Q: The target is a DUF2397 family protein from Halobacillus yeomjeoni, possibly one domain of it: MNGIRKPLLQETLYLCTDQWVYRVIIHYCYKRYKGSDGYVSPEELLEYLQGTEEFENYSLEEVEHDLKALELLGNLVSTNEQHETQESGSKSEVRYKVSEVTVGFQKVIERLESTKLEKHAI

The starting binder is a nanobody, numbered sequentially along its chain: QVQLQESGGGLVQAGGSLRLSCAKSGRYSIHLDMGWFRQAPGKEREFVAAIFWIGGDTNYADSVKGRFTILRDKGMNTAYLQMNSLEPEDTAVYYCAAADALEFREEDVDFWGQGTQVTVSS

How does it sit?

A: It lies across a mostly helical surface. CDR1 meets the target's Tyr48 and the Gly51–Glu56 stretch, CDR2 covers Tyr28, Arg32 and Glu44, and CDR3 gathers around Lys31. All structures and binding changes here are computed, with none measured.

Q: Suppose the first round swaps in G55N/D100N. Would that be an upgrade?

A: No, a large predicted downgrade, with no reliable pose. The binder's Gly55 only grazes the target, but Asp100 pairs with target Lys31 and hydrogen-bonds to Tyr48. Asparagine lacks the charge for that pairing, a plausible cost, though either substitution could be responsible.

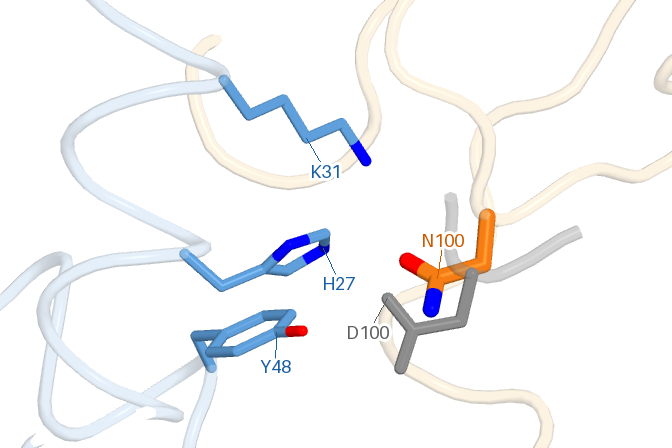
D100N beside target His27, Lys31 and Tyr48, with the old side chain gray, the new orange and target residues blue. These views use one predicted model apiece and draw its polar contacts as dashes; some don't hold up in repeat predictions, and the text doesn't count them.

Q: Is the binder improved by H31Y/I54V?

A: It appears not; predicted binding worsens. Binder His31 hydrogen-bonds to the target's Gly51 backbone and touches Thr52, and tyrosine does neither. Val54 keeps isoleucine's contacts and adds target Tyr28, so suspicion falls more on position 31.

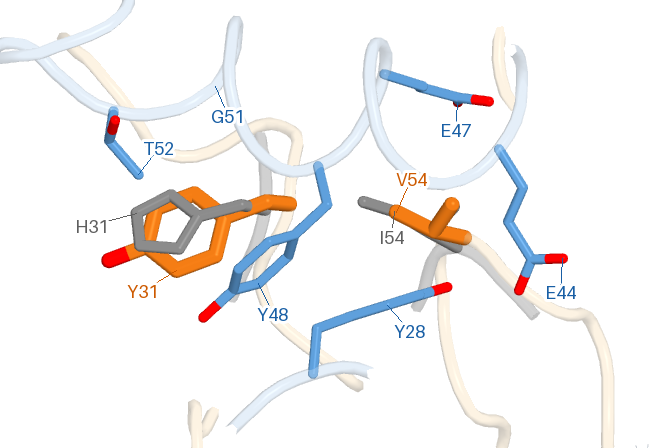
H31Y/I54V with target Tyr28, Glu44, Glu47, Tyr48, Gly51 and Thr52.

Q: Suppose Y28F/D33A were present. Would this be a poorer binder?

A: Yes, far poorer in the prediction, which finds no convincing placement. Phenylalanine lacks the hydroxyl that likely links binder Tyr28 to target Glu56, and alanine cannot replace Asp33's salt bridge to target Lys31.

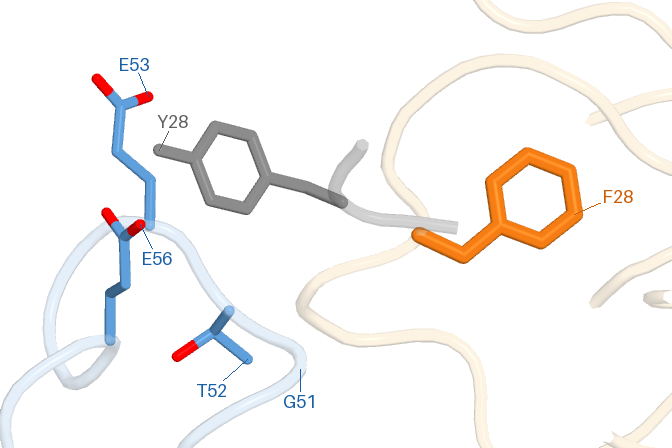
Y28F laid onto the parent's pose, near target Gly51, Thr52, Glu53 and Glu56.

Q: Is I30L/F52M deleterious?

A: No, it is predicted to be advantageous, and becomes the parent sequence. Binder Leu30 brushes target Gly51, as isoleucine does. Flexible Met52 keeps phenylalanine's packing against target Lys31 and Arg32 but leaves Tyr28. These contacts don't explain the gain.

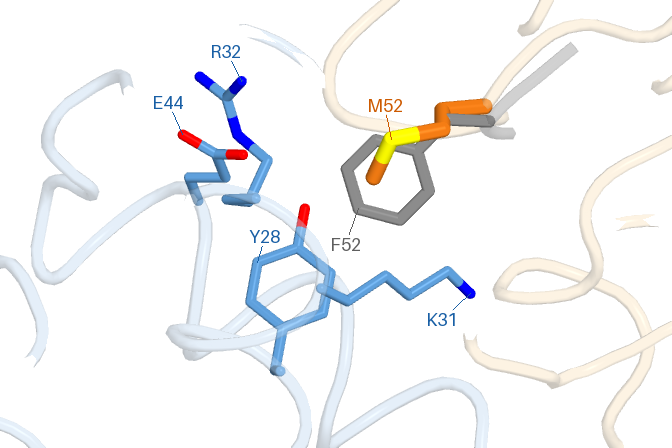
F52M with target Tyr28, Lys31, Arg32 and Glu44.

Q: I'm deciding whether to order H31E/G55Y. Better or worse than the parent sequence?

A: Much worse, by prediction, and the pose is uncertain. Glutamate replaces the binder histidine that bonds to target Gly51, bringing negative charge near an acidic region. Tyrosine at 55 may also crowd the target's Arg32 and Glu44.

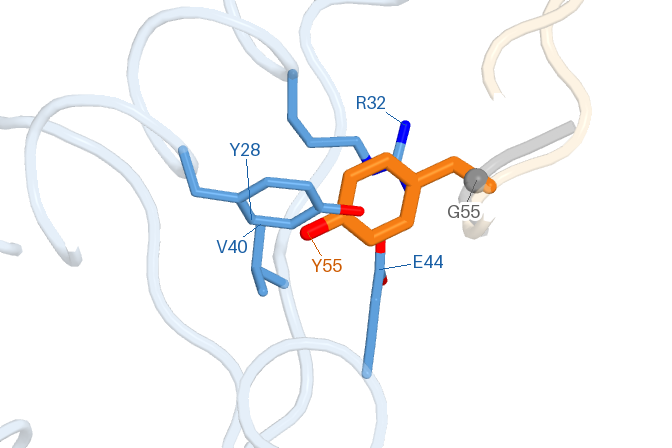
G55Y laid onto the parent's pose, near target Tyr28, Arg32, Val40 and Glu44.

Q: Thinking about H31S/M52S. Worth it?

A: Probably not; binding is predicted to fall sharply. Binder Ser31 retains target Tyr48 but loses Gly51 and Thr52, while Ser52 has no lasting contact. Serine seems too short to do the work of either residue.

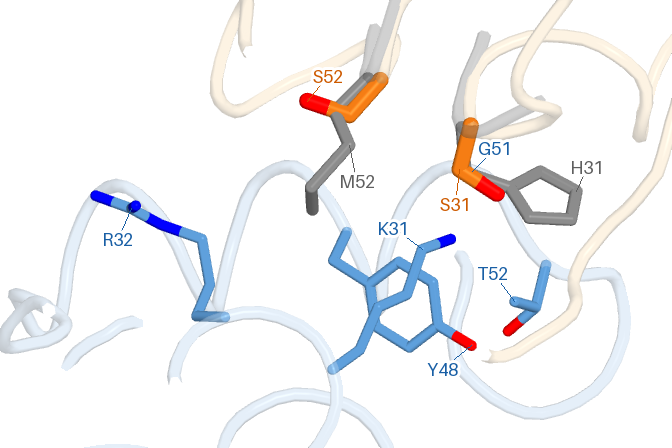
H31S/M52S with target Lys31, Arg32, Tyr48, Gly51 and Thr52.

Q: Would swapping in R27H/I54R be an upgrade?

A: No, a steep predicted downgrade, without a dependable pose. Histidine is shorter than binder Arg27 and mostly neutral, a poor salt-bridge partner for target Glu56. Arginine at 54 might seem to suit target Glu44 and Glu47, but could be too bulky where isoleucine packs against Tyr48.

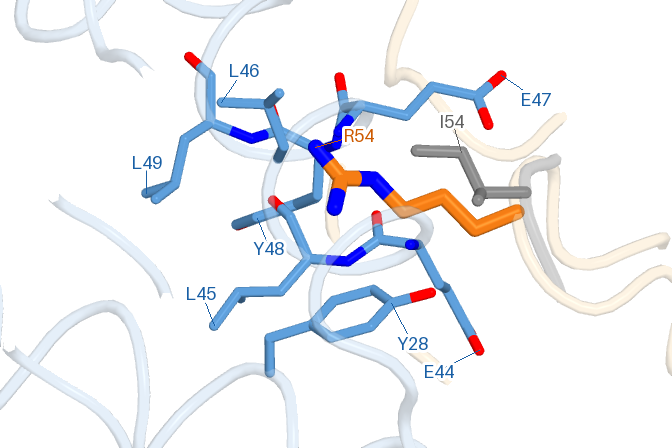
I54R laid onto the parent's pose, near target Tyr28, Glu44, Glu47 and Tyr48.

Q: Does L30P/D100E improve the binder?

A: It appears not; modelled binding worsens greatly. Binder Pro30 loses leucine's light touch on target Gly51. Glu100 still bonds to target Tyr48, but trades the Lys31 salt bridge for a backbone hydrogen bond, and binder Ala101 loses its own bond to Lys31. The same charge on a longer side chain may unsettle CDR3.

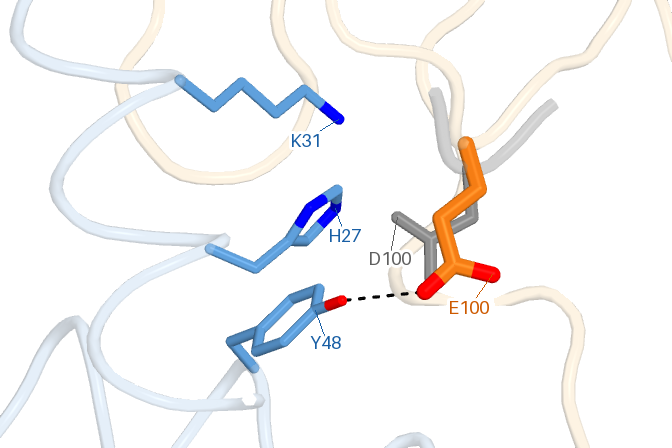
D100E with target His27, Lys31 and Tyr48.

Q: With D33L/D100H, would binding be poorer?

A: Yes, it is expected to be far poorer, and no clear pose emerges. Both binder aspartates form salt bridges with target Lys31. Leucine and histidine probably leave its positive charge unanswered.

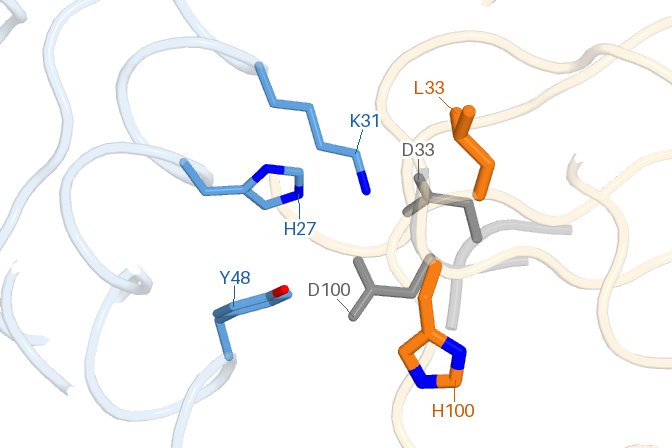
D33L/D100H laid onto the parent's pose, near target His27, Lys31 and Tyr48.

Q: Is G55I/D57Q deleterious?

A: No, the prediction is favorable, and this becomes the parent sequence. Binder Ile55 packs against target Arg32 and Glu44, which glycine hardly reaches. Gln57 gives up aspartate's salt bridge to Arg32 but hydrogen-bonds to target Ser36 and the Gly35 backbone. Binder Asp100 also loses its Lys31 salt bridge. The added packing may outweigh those losses.

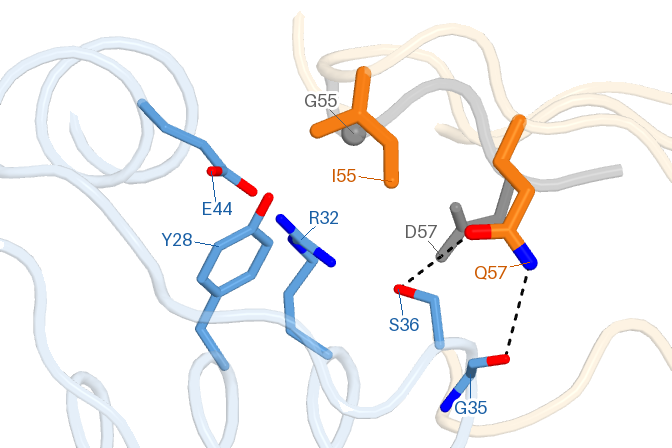
G55I/D57Q with target Tyr28, Arg32, Gly35, Ser36 and Glu44.

Q: If I order Y28G/I54P, is it better or worse than the parent sequence?

A: Worse; predicted binding drops. Binder Gly28 sheds tyrosine's packing on the target's Gly51–Glu56 stretch and its bond to Glu56, although binder Arg27 now reaches Glu53 and Leu30 bonds backbone to backbone with Gly51. Pro54 touches only target Tyr28, abandoning Glu44, Glu47 and Tyr48. Either loss could matter.

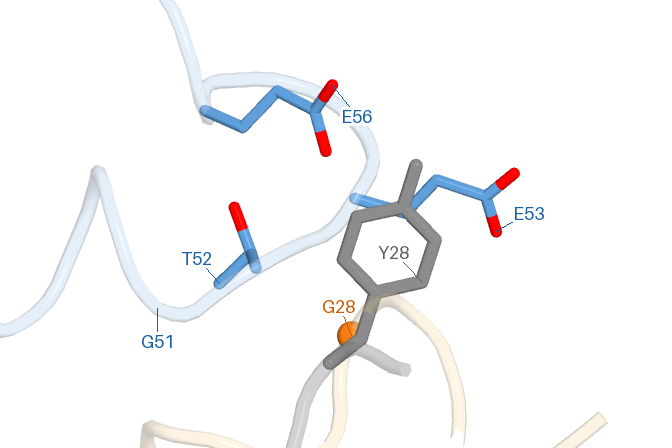
Y28G with target Gly51, Thr52, Glu53 and Glu56.

Q: What about Y28H/D100L? Worth it?

A: Probably not; a large fall is predicted, with no trustworthy pose. Histidine may not reproduce binder Tyr28's bond to target Glu56. Leucine at 100 cannot take over aspartate's hydrogen bond to target Tyr48, and puts a greasy group beside Lys31.

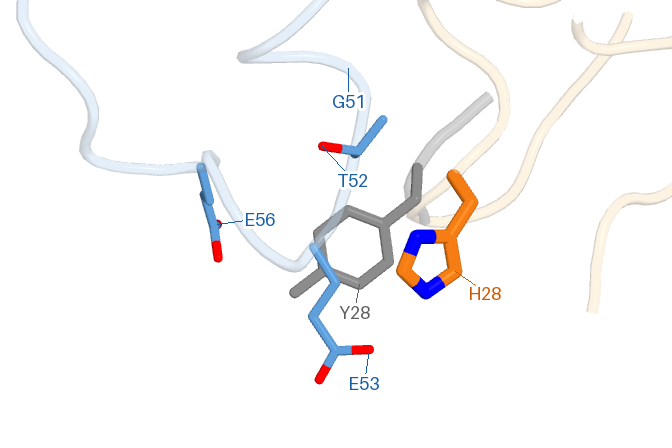
Y28H laid onto the parent's pose, near target Gly51, Thr52, Glu53 and Glu56.

Q: Suppose someone swaps in D33N/L102G. An upgrade?

A: No, a major predicted downgrade that leaves the placement unresolved. Binder Asn33 lacks the charge that pairs with target Lys31. Glycine removes the Leu102 side chain, which nestles among target His27, Tyr30, Lys31 and Glu110.

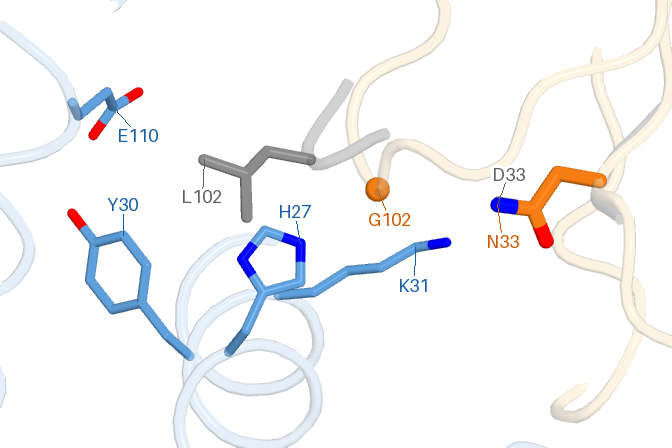
D33N/L102G laid onto the parent's pose, near target His27, Tyr30, Lys31 and Glu110.

Q: Is the binder improved by A101Y/L102Q?

A: It appears not; computed binding is far weaker. Binder Tyr101 touches target His27 but loses alanine's backbone bond to Lys31. Of leucine's partners, polar Gln102 keeps only Lys31, suggesting that this site prefers a hydrophobic group. Binder Gln57 also loses its bond to target Ser36.

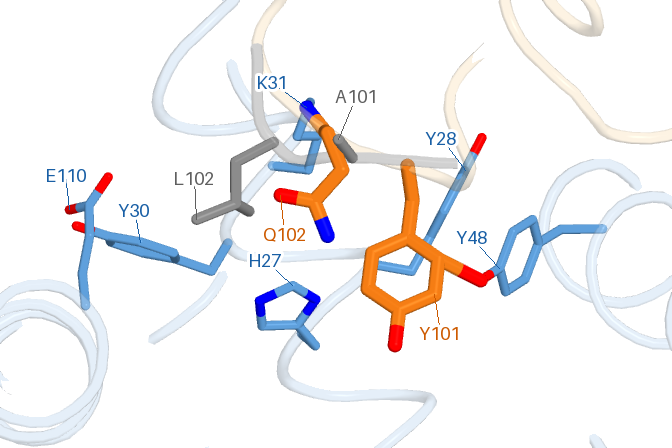
A101Y/L102Q with target His27, Tyr28, Tyr30, Lys31, Tyr48 and Glu110.

Q: Would Y28T/I54V make it a poorer binder?

A: Yes, a poorer one is predicted. Binder Thr28 packs only against target Glu53, losing the rest of tyrosine's contacts. Val54 keeps isoleucine's partners, though with less bulk. Both rounds containing valine here fare worse, but neither isolates it.

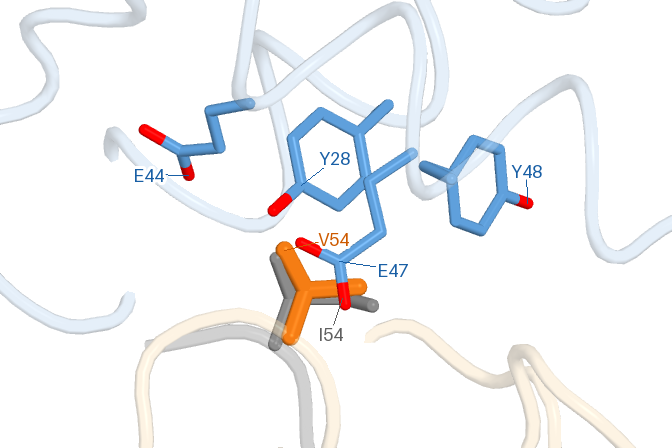
I54V with target Tyr28, Glu44, Glu47 and Tyr48.

Q: Is H31S/Q57V deleterious?

A: Yes, severely so in the prediction, and no pose is credible. Serine again removes the binder's His31 ring from target Tyr48, Gly51 and Thr52. Valine's side chain cannot make binder Gln57's hydrogen bonds to target Gly35 and Ser36.

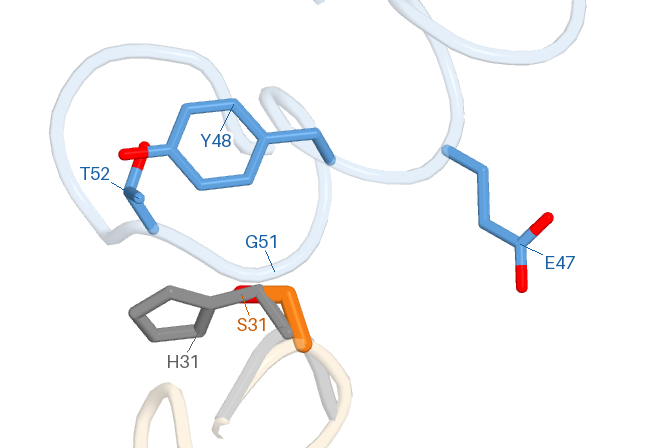
H31S laid onto the parent's pose, near target Glu47, Tyr48, Gly51 and Thr52.

Q: Should I order Y28G/Q57D? Better or worse than the parent sequence?

A: Better; predicted binding improves, and both substitutions are kept. Binder Gly28 again gives up tyrosine's contacts, while Arg27 gains a salt bridge to target Glu53 and Leu30 bonds to the Gly51 backbone. Glycine may let CDR1 settle closer. Asp57 merely grazes target Ser36, without glutamine's hydrogen bonds, and binder Ile54 slips off Glu44. Neither substitution is isolated, but this result suggests that proline was the liability in Y28G/I54P.

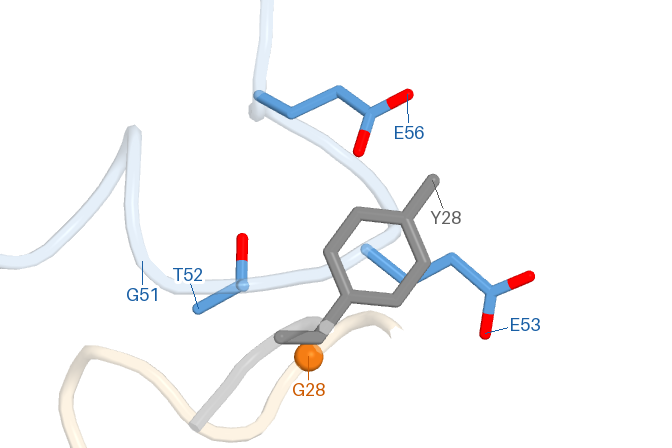
Y28G with target Gly51, Thr52, Glu53 and Glu56.

Q: Which design comes out best?

A: That one, with a confidently modelled interface and far better predicted binding than the start. Position 57 is back to aspartate, leaving Y28G/I30L/F52M/G55I: QVQLQESGGGLVQAGGSLRLSCAKSGRGSLHLDMGWFRQAPGKEREFVAAIMWIIGDTNYADSVKGRFTILRDKGMNTAYLQMNSLEPEDTAVYYCAAADALEFREEDVDFWGQGTQVTVSS

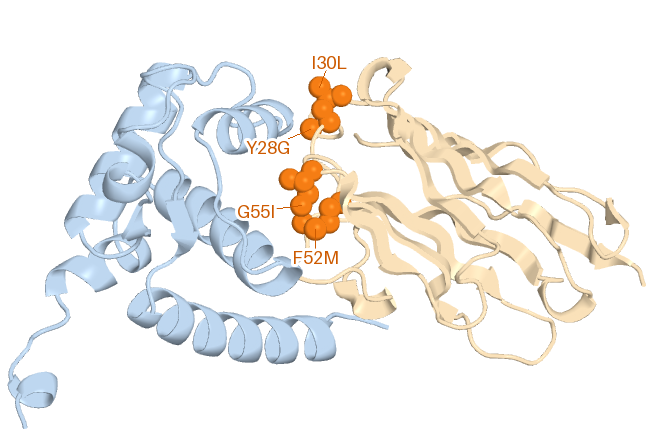
The final complex, target pale blue and binder pale orange, with side chains that differ from the start as orange spheres.

Q: What does this target want from a binder?

A: Substitutions come in pairs, so single-position lessons are inferences. The predictions favor surrounding target Lys31 with the binder's Asp33 and Asp100, both salt-bridged to it in the final model, plus Ala101's backbone and hydrophobic Leu102. Charge is matched elsewhere too: binder Arg27 with target Glu53 and Glu56, Lys74 with Glu47, and Glu103 with Lys34.

In CDR1, they favor His31 against target Tyr48 and Gly51, with Leu30's backbone bonded to Gly51. Position 28 can do without its aromatic ring when glycine replaces it. In CDR2, they favor nonpolar packing from Met52, Ile54 and Ile55, while position 57 accommodates aspartate or glutamine.

They argue against changing Asp33 or Asp100, even conservatively, and against replacing His31, Ile54 or Leu102, or shrinking Met52 to serine. Every variant that does so is predicted to bind worse.